# An antibody Fv against small nuclear ribonucleoprotein G

The site on probable small nuclear ribonucleoprotein G posed a familiar chemical problem: hydrophobic side chains lay among charges and backbone groups, and a binder had to cover them while paying for the water it displaced.

Target sequence: MSKAHPPEVKKYMDKRMMLKLNGGRAVTGILRGFDPFMNVVLDDTVEECKDNTKNNIGMVVIRGNSIVMVEALDRV

Starting Fv: VH: EVQLVQSGAEVKKPGASVKVSCKASGYTFIKYVIHWVRQAPGQGLEWIGGIGPAFGLAIYRRKFQGRVTMTADTSTSTVYMELSSLRSEDTAVYYCARGGGSYLDYWGQGTLVTVSS VL: DVQVTQSPSSLSASVGDRVTITCRSSQSVKSLLYKNPLSWYLHKPGKAPQLLIYEASNRASGVPDRFSGSGSGTDFTLTISSLQPEDFATYYCMQVSGDPVTFGQGTKVEIK

Predicted starting complex, target first:
Amino acid sequence: MSKAHPPEVKKYMDKRMMLKLNGGRAVTGILRGFDPFMNVVLDDTVEECKDNTKNNIGMVVIRGNSIVMVEALDRV
Amino acid sequence: EVQLVQSGAEVKKPGASVKVSCKASGYTFIKYVIHWVRQAPGQGLEWIGGIGPAFGLAIYRRKFQGRVTMTADTSTSTVYMELSSLRSEDTAVYYCARGGGSYLDYWGQGTLVTVSS
Amino acid sequence: DVQVTQSPSSLSASVGDRVTITCRSSQSVKSLLYKNPLSWYLHKPGKAPQLLIYEASNRASGVPDRFSGSGSGTDFTLTISSLQPEDFATYYCMQVSGDPVTFGQGTKVEIK
């Protein structure tokens, strides 16, 4: 990586992302919106609970301060 | 107690770059966006952008896009803001501030950046 | 962009006076999670800004109860019920309706 610039959140609009949340839970979904405080809207969201149960939870809003890691699953 | 301690004052020539640091302590660093706000002499407060350390992602105000880069180093709990292609109108005090929901609850002491020939 | 205009731009007042500052937004102030994401800050030269009020009406920790906020939608008010010597400063409102975050132009409160 010869010249690293951190990616902007807006580049991930309409891309699938995985978010690790507090308490060891994870969600994956399509980024549909965000605000300057990193609150995000995900669509087609699947929650993976600690017991490996997977729940389809549709469209959700995730609080920015509940997120401990983000991974883009689609190429940007 | 929450603290944000910024790097010291800088004097730069037009066209140069400046990188200001903001070291956070007293809270869980990755849980909060760090915002950058500046105040030019005789002017009000101007939001520049923010970076979420857990994301490693930034949001920049449109007027600064292409000139500003924000990074975070979780190992040192430090955020950096680099502003390039400096102009005289970039002379300002630059503040970092912690975002709490929809407000800025803790602020750094400010860093004076002076851009002059 | 959401424009935020404060009124007045400056005022002169005496200790003990009731002071009212208004903040008017060009669009309704709301966000993904917050009904009234407007906050008020006190700023003195040489010091960092200080949060006074968040979400239009909630006092931040350690802020004296002479400071109160009210309003919703496009019209918001900061009130100082009895001005103290330490309250002479410039006051800013800040809105978060989306991108970008914007501040009012400021209201300077000076000693009469």

Every structure here was computed, and every effect reflects a model's assessment of the interface rather than a measurement. Numbering is sequential along each chain, and antibody residues are marked VH or VL. Each mutation was made in the parent, meaning the best design so far, and was carried forward only where stated.

## Around the target's Phe34–Asn39 segment

VH His35Trp enlarged a CDR-H1 residue that rested against target Pro36 and Phe37. It probably made no difference to predicted binding. The indole kept both contacts and hydrogen-bonded to the Pro36 backbone, for no evident net gain.

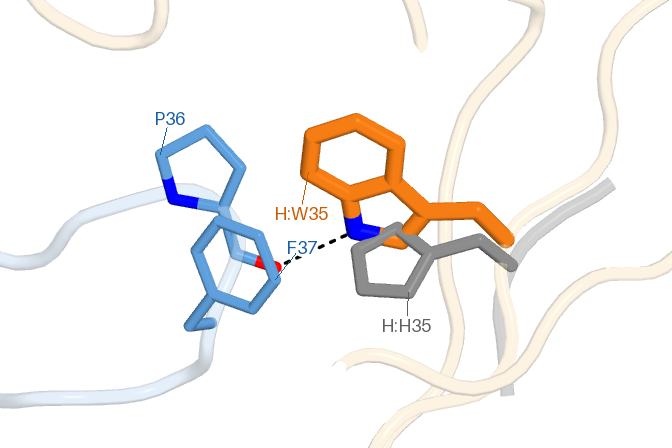
VH His35Trp is shown with the old side chain in gray, the new in orange, and target Pro36 and Phe37 in blue. Each close-up shows one of several predicted models, with close polar atoms joined by dashes; the text follows the consensus of the predictions, so the two can differ.

VH Tyr103Leu changed a CDR-H3 residue that only grazed target Phe37. What came of it was no real shift in modelled binding. Leucine was equally peripheral, suggesting that the ring had contributed little.

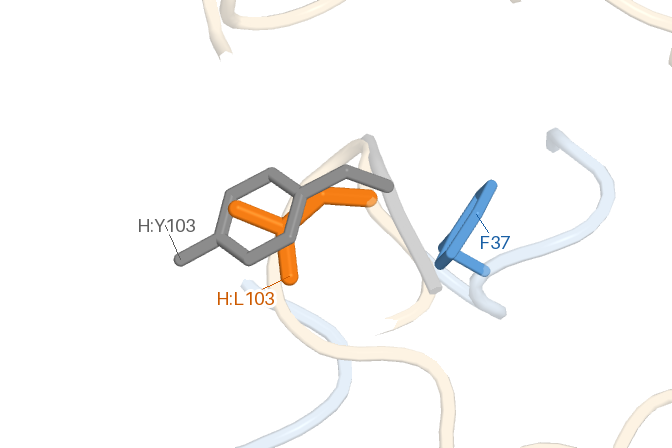
VH Tyr103Leu is shown beside target Phe37.

VH Phe55Gln replaced a CDR-H2 ring lying against target Met38, Ile67 and Val70. The predicted outcome was a much more stable complex, and this design became the parent. Glutamine kept all three contacts and added a hydrogen bond to the target Gly64 backbone, although VH Thr69 lost its bond to target His5. The amide probably satisfied a polar group that the ring could not.

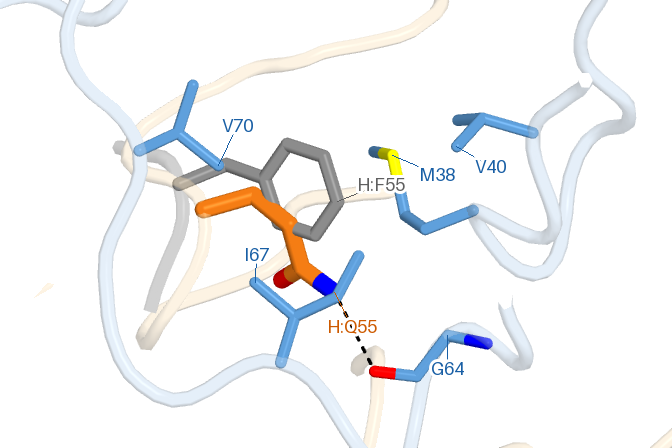
VH Phe55Gln is shown among target Met38, Gly64, Ile67 and Val70.

VL Gly98Val added a side chain where CDR-L3 brushed target Pro36. Relative to the parent, the computed interaction was neither stronger nor weaker. Valine only skimmed target Phe34, Asp35 and Pro36, apparently too lightly to matter.

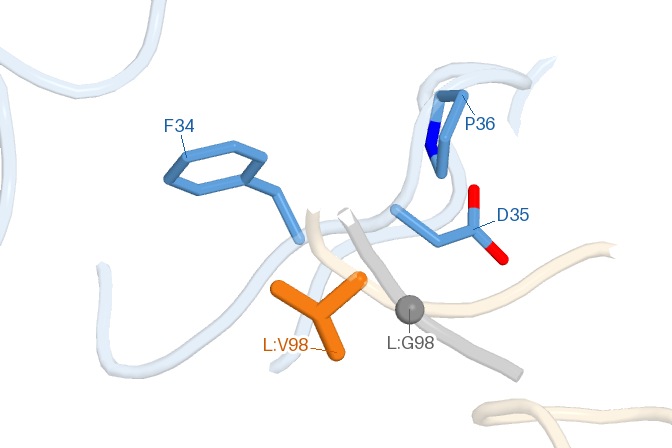
VL Gly98Val is shown near target Phe34, Asp35 and Pro36.

VH Ile59Leu moved the branch point of a side chain touching target Val9, Phe34, Pro36 and Met38. Predicted binding was essentially unaffected. Leucine lost Met38 but held the others, so this patch seemed to tolerate some change of shape.

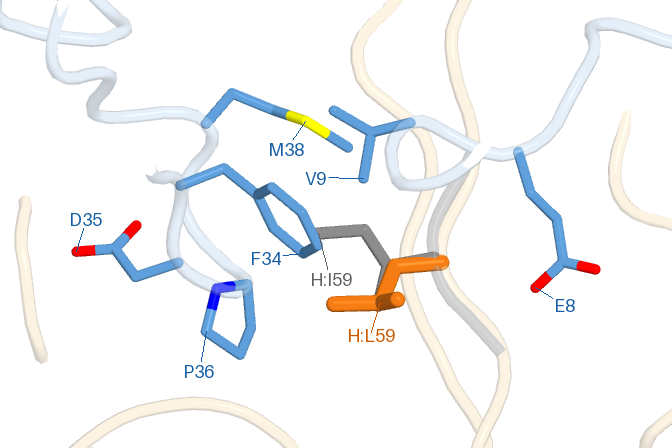
VH Ile59Leu is shown with target Val9, Phe34, Pro36 and Met38.

VH His35Val put a short aliphatic group in place of the ring against target Pro36 and Phe37. With it came a steep decline in expected binding. Valine made no consistent target contact. Since tryptophan had been tolerated, the position probably needed reach more than histidine itself.

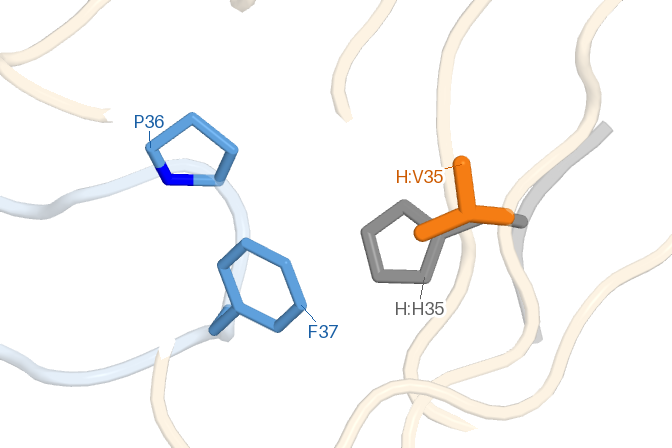
VH His35Val is shown with target Pro36 and Phe37.

## Along CDR-H3

VH Ser102Tyr enlarged a residue that scarcely reached target Phe37. The mutation stabilized the modelled complex and was carried forward. Tyrosine lay against target Asp35 and Phe37 and hydrogen-bonded to Asp35 and Asn39. A ring with a polar tip plausibly suited this mixed surface.

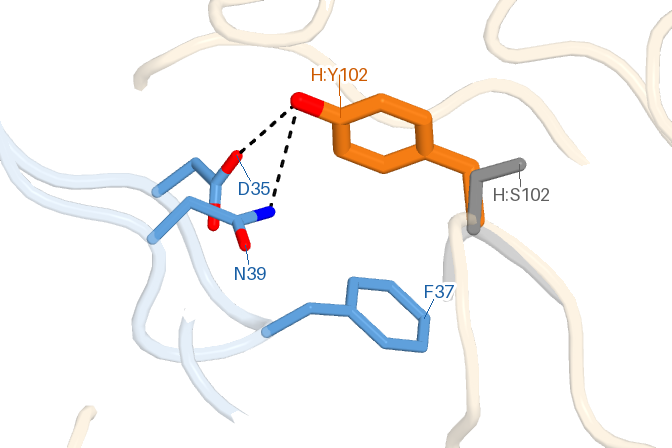
VH Ser102Tyr is shown with target Asp35, Phe37 and Asn39.

VH Tyr103Phe removed the hydroxyl from the neighboring residue, at the fringe of target Phe37. Against the parent, predicted strength was about level. The contact remained marginal, and the hydroxyl appeared dispensable.

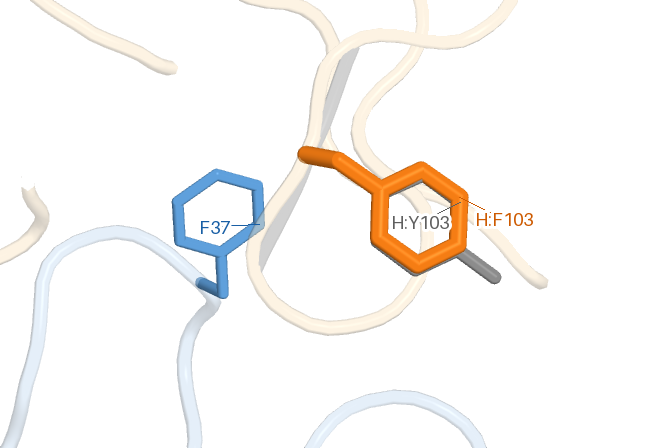
VH Tyr103Phe is shown beside target Phe37.

VH Gly101Asp placed a charge where glycine had made only glancing contact with target Phe37. It probably improved binding, by the model's estimate, and joined the parent. Aspartate formed a salt bridge with target Arg63, and the VH Gly99 backbone gained a hydrogen bond to target Asn65. These gains presumably outweighed the approach of VL Lys35 to the like-charged Arg63 and the loss of some CDR-H1 packing against target Pro36 and Phe37.

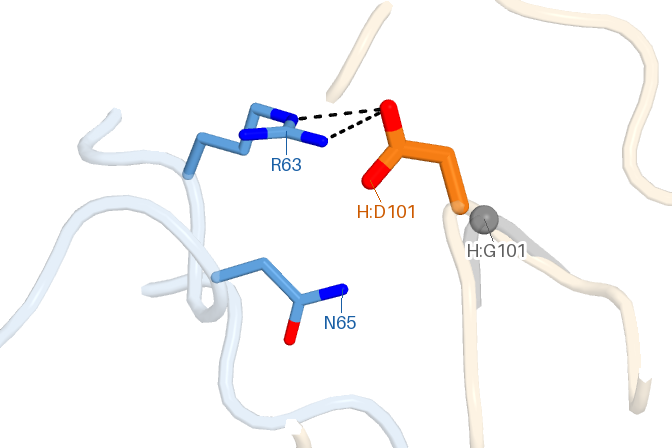
VH Gly101Asp is shown with target Arg63 and Asn65.

## CDR-H2, between the target's N-terminal loop and Met38

VH Ala58Phe added a ring to a residue whose backbone hydrogen-bonded to those of target Pro7 and Val9. The result was a decline in predicted binding. The ring met target Pro7 and Glu8, but the Pro7 hydrogen bond disappeared, and VH Gln55 lost its hold on target Met38 and Gly64. The bulk may have shifted the loop's seating.

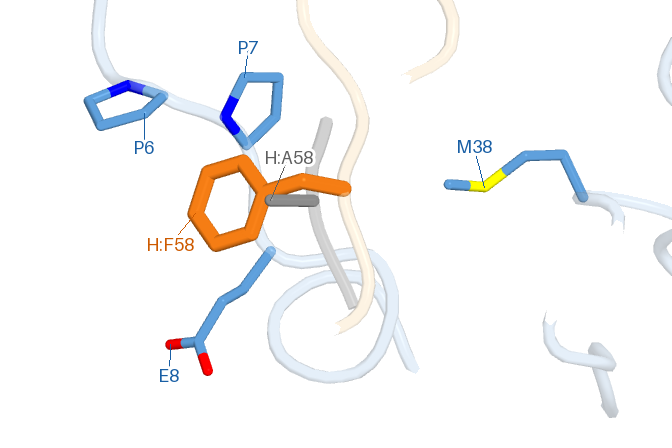
VH Ala58Phe is shown with target Pro6, Pro7, Glu8 and Met38.

VH Gly50Asp introduced a carboxylate at a position just touching target Met38. The computed outcome was a severely destabilized complex. No reliable binding geometry emerged, so contacts could not explain it, though forcing a charge into a tight, nonpolar space was a plausible cause.

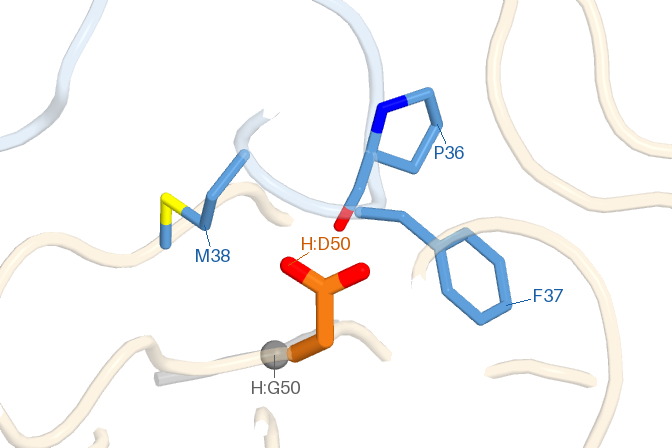
VH Gly50Asp is laid onto the parent's pose beside target Pro36, Phe37 and Met38.

VH Gly50Leu put a hydrophobic side chain at the same spot by target Met38. Relative to the parent, the predicted interaction was weaker. Leucine reached target Pro36, while VH Ile59 lost that contact. Together, the two substitutions suggested that space was limited and that charge carried a further penalty.

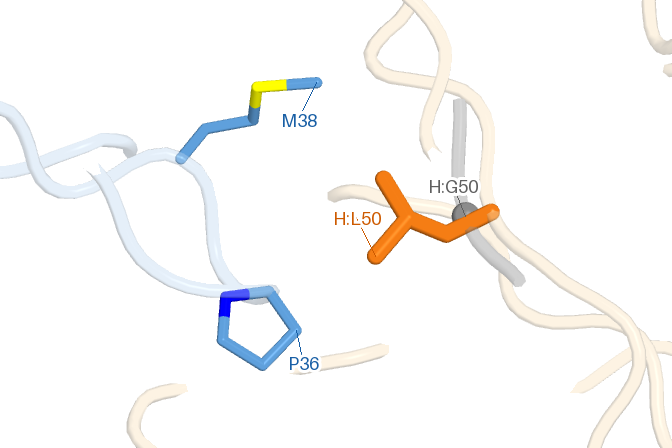
VH Gly50Leu is shown with target Pro36 and Met38.

VH Ile51Val trimmed a residue in faint contact with target Pro6 and Met38. It made no appreciable difference to expected binding. Valine brushed the same pair, so the missing methyl had probably done little.

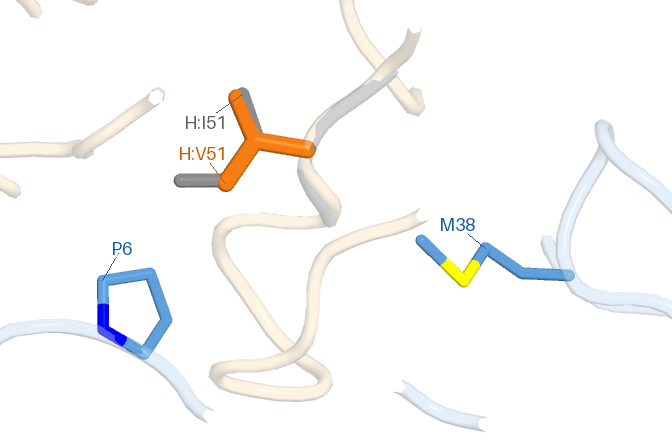
VH Ile51Val is shown near target Pro6 and Met38.

VH Ala58Tyr put a phenol on the backbone that paired with target Pro7 and Val9. This brought a drop in modelled binding. Tyrosine contacted target His5, Pro7 and Glu8 and hydrogen-bonded to the Glu8 backbone. As with phenylalanine, however, the Pro7 hydrogen bond vanished and VH Gln55 parted from target Met38. The added contacts apparently could not repay those losses.

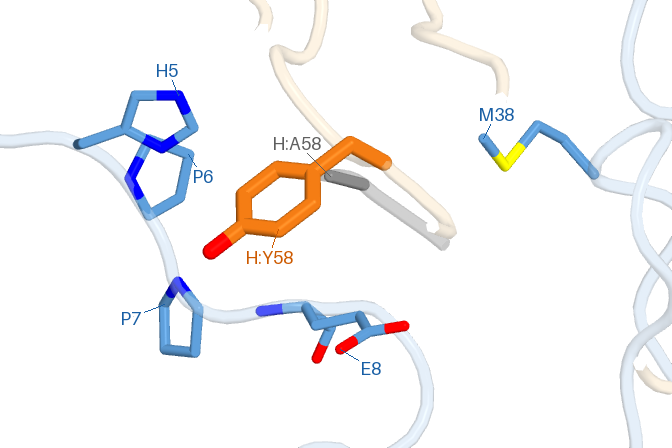
VH Ala58Tyr is shown with target His5, Pro7, Glu8 and Met38.

## Across CDR-H3, CDR-L1 and CDR-H2

VH Tyr103Arg brought a positive charge to the position skirting target Phe37. It left the predicted stability of the complex about unchanged. Arginine hardly engaged Phe37 either, and gains in CDR-H1 packing may have offset contacts lost by VH Gly99 and VH Asp101.

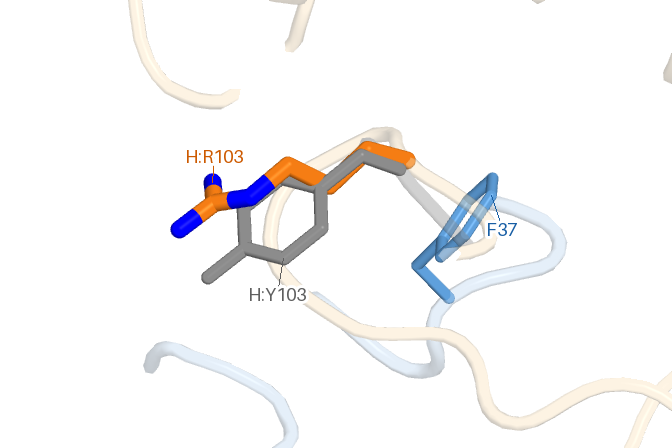
VH Tyr103Arg is shown beside target Phe37.

VL Leu32Lys altered a CDR-L1 residue nestled against target Phe34, Asp35, Asn39 and Val41. The modelled interaction was weaker than the parent's. Lysine gave up that patch and merely brushed target Val61, while VH Gly99 lost its bond to target Asn65. Burying the amine was probably too costly, even with target Asp35 nearby.

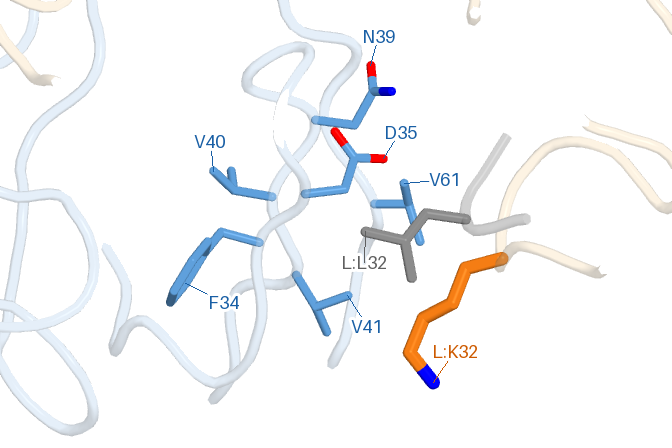
VL Leu32Lys is shown with target Phe34, Asp35, Asn39, Val41 and Val61.

VH Ile51Tyr set a ring where isoleucine had grazed target Pro6 and Met38. It probably had no effect on predicted binding. Tyrosine made fuller contact with Pro6, but with valine also neutral, side-chain size seemed to matter little here.

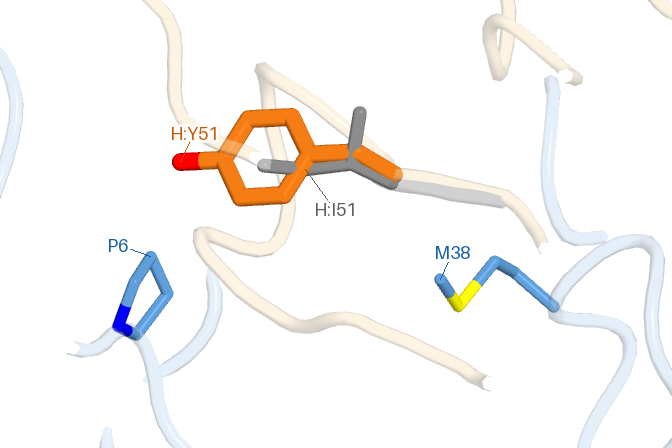
VH Ile51Tyr is shown near target Pro6 and Met38.

## The whole interface

The best design carried VH Phe55Gln, VH Gly101Asp and VH Ser102Tyr. Its interface was modelled with confidence, and it was predicted to bind far better than the starting Fv.

Its sequence: VH: EVQLVQSGAEVKKPGASVKVSCKASGYTFIKYVIHWVRQAPGQGLEWIGGIGPAQGLAIYRRKFQGRVTMTADTSTSTVYMELSSLRSEDTAVYYCARGGDYYLDYWGQGTLVTVSS VL: DVQVTQSPSSLSASVGDRVTITCRSSQSVKSLLYKNPLSWYLHKPGKAPQLLIYEASNRASGVPDRFSGSGSGTDFTLTISSLQPEDFATYYCMQVSGDPVTFGQGTKVEIK

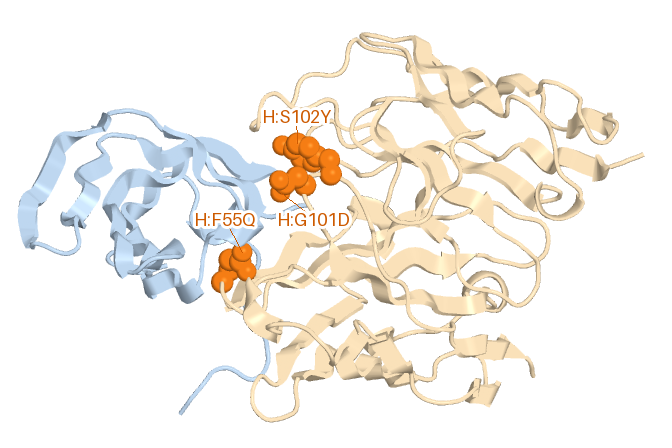
The final complex is shown with the target in pale blue, the Fv in pale orange, and side chains that differ from the start as orange spheres.

The predictions favored a hydrophobic center with well-placed polar partners around it. Target Phe34, Pro36, Phe37 and Met38 were best covered with a ring long enough to reach from VH 35 and aliphatic side chains at VH 59 and VL 32. Around them, the preferred residues were glutamine at VH 55 for the target Gly64 backbone, tyrosine at VH 102 for target Asp35 and Asn39, and aspartate at VH 101 for target Arg63.

The models also favored staying small in CDR-H2, with glycine at VH 50 and alanine at VH 58, where the backbone made the hydrogen bonds. VH 51, VH 103 and VL 98 tolerated the substitutions tried but offered no gain. The changes to avoid, on these predictions, were bulk or negative charge at VH 50, aromatic rings at VH 58, a short side chain at VH 35 and a positive charge at VL 32.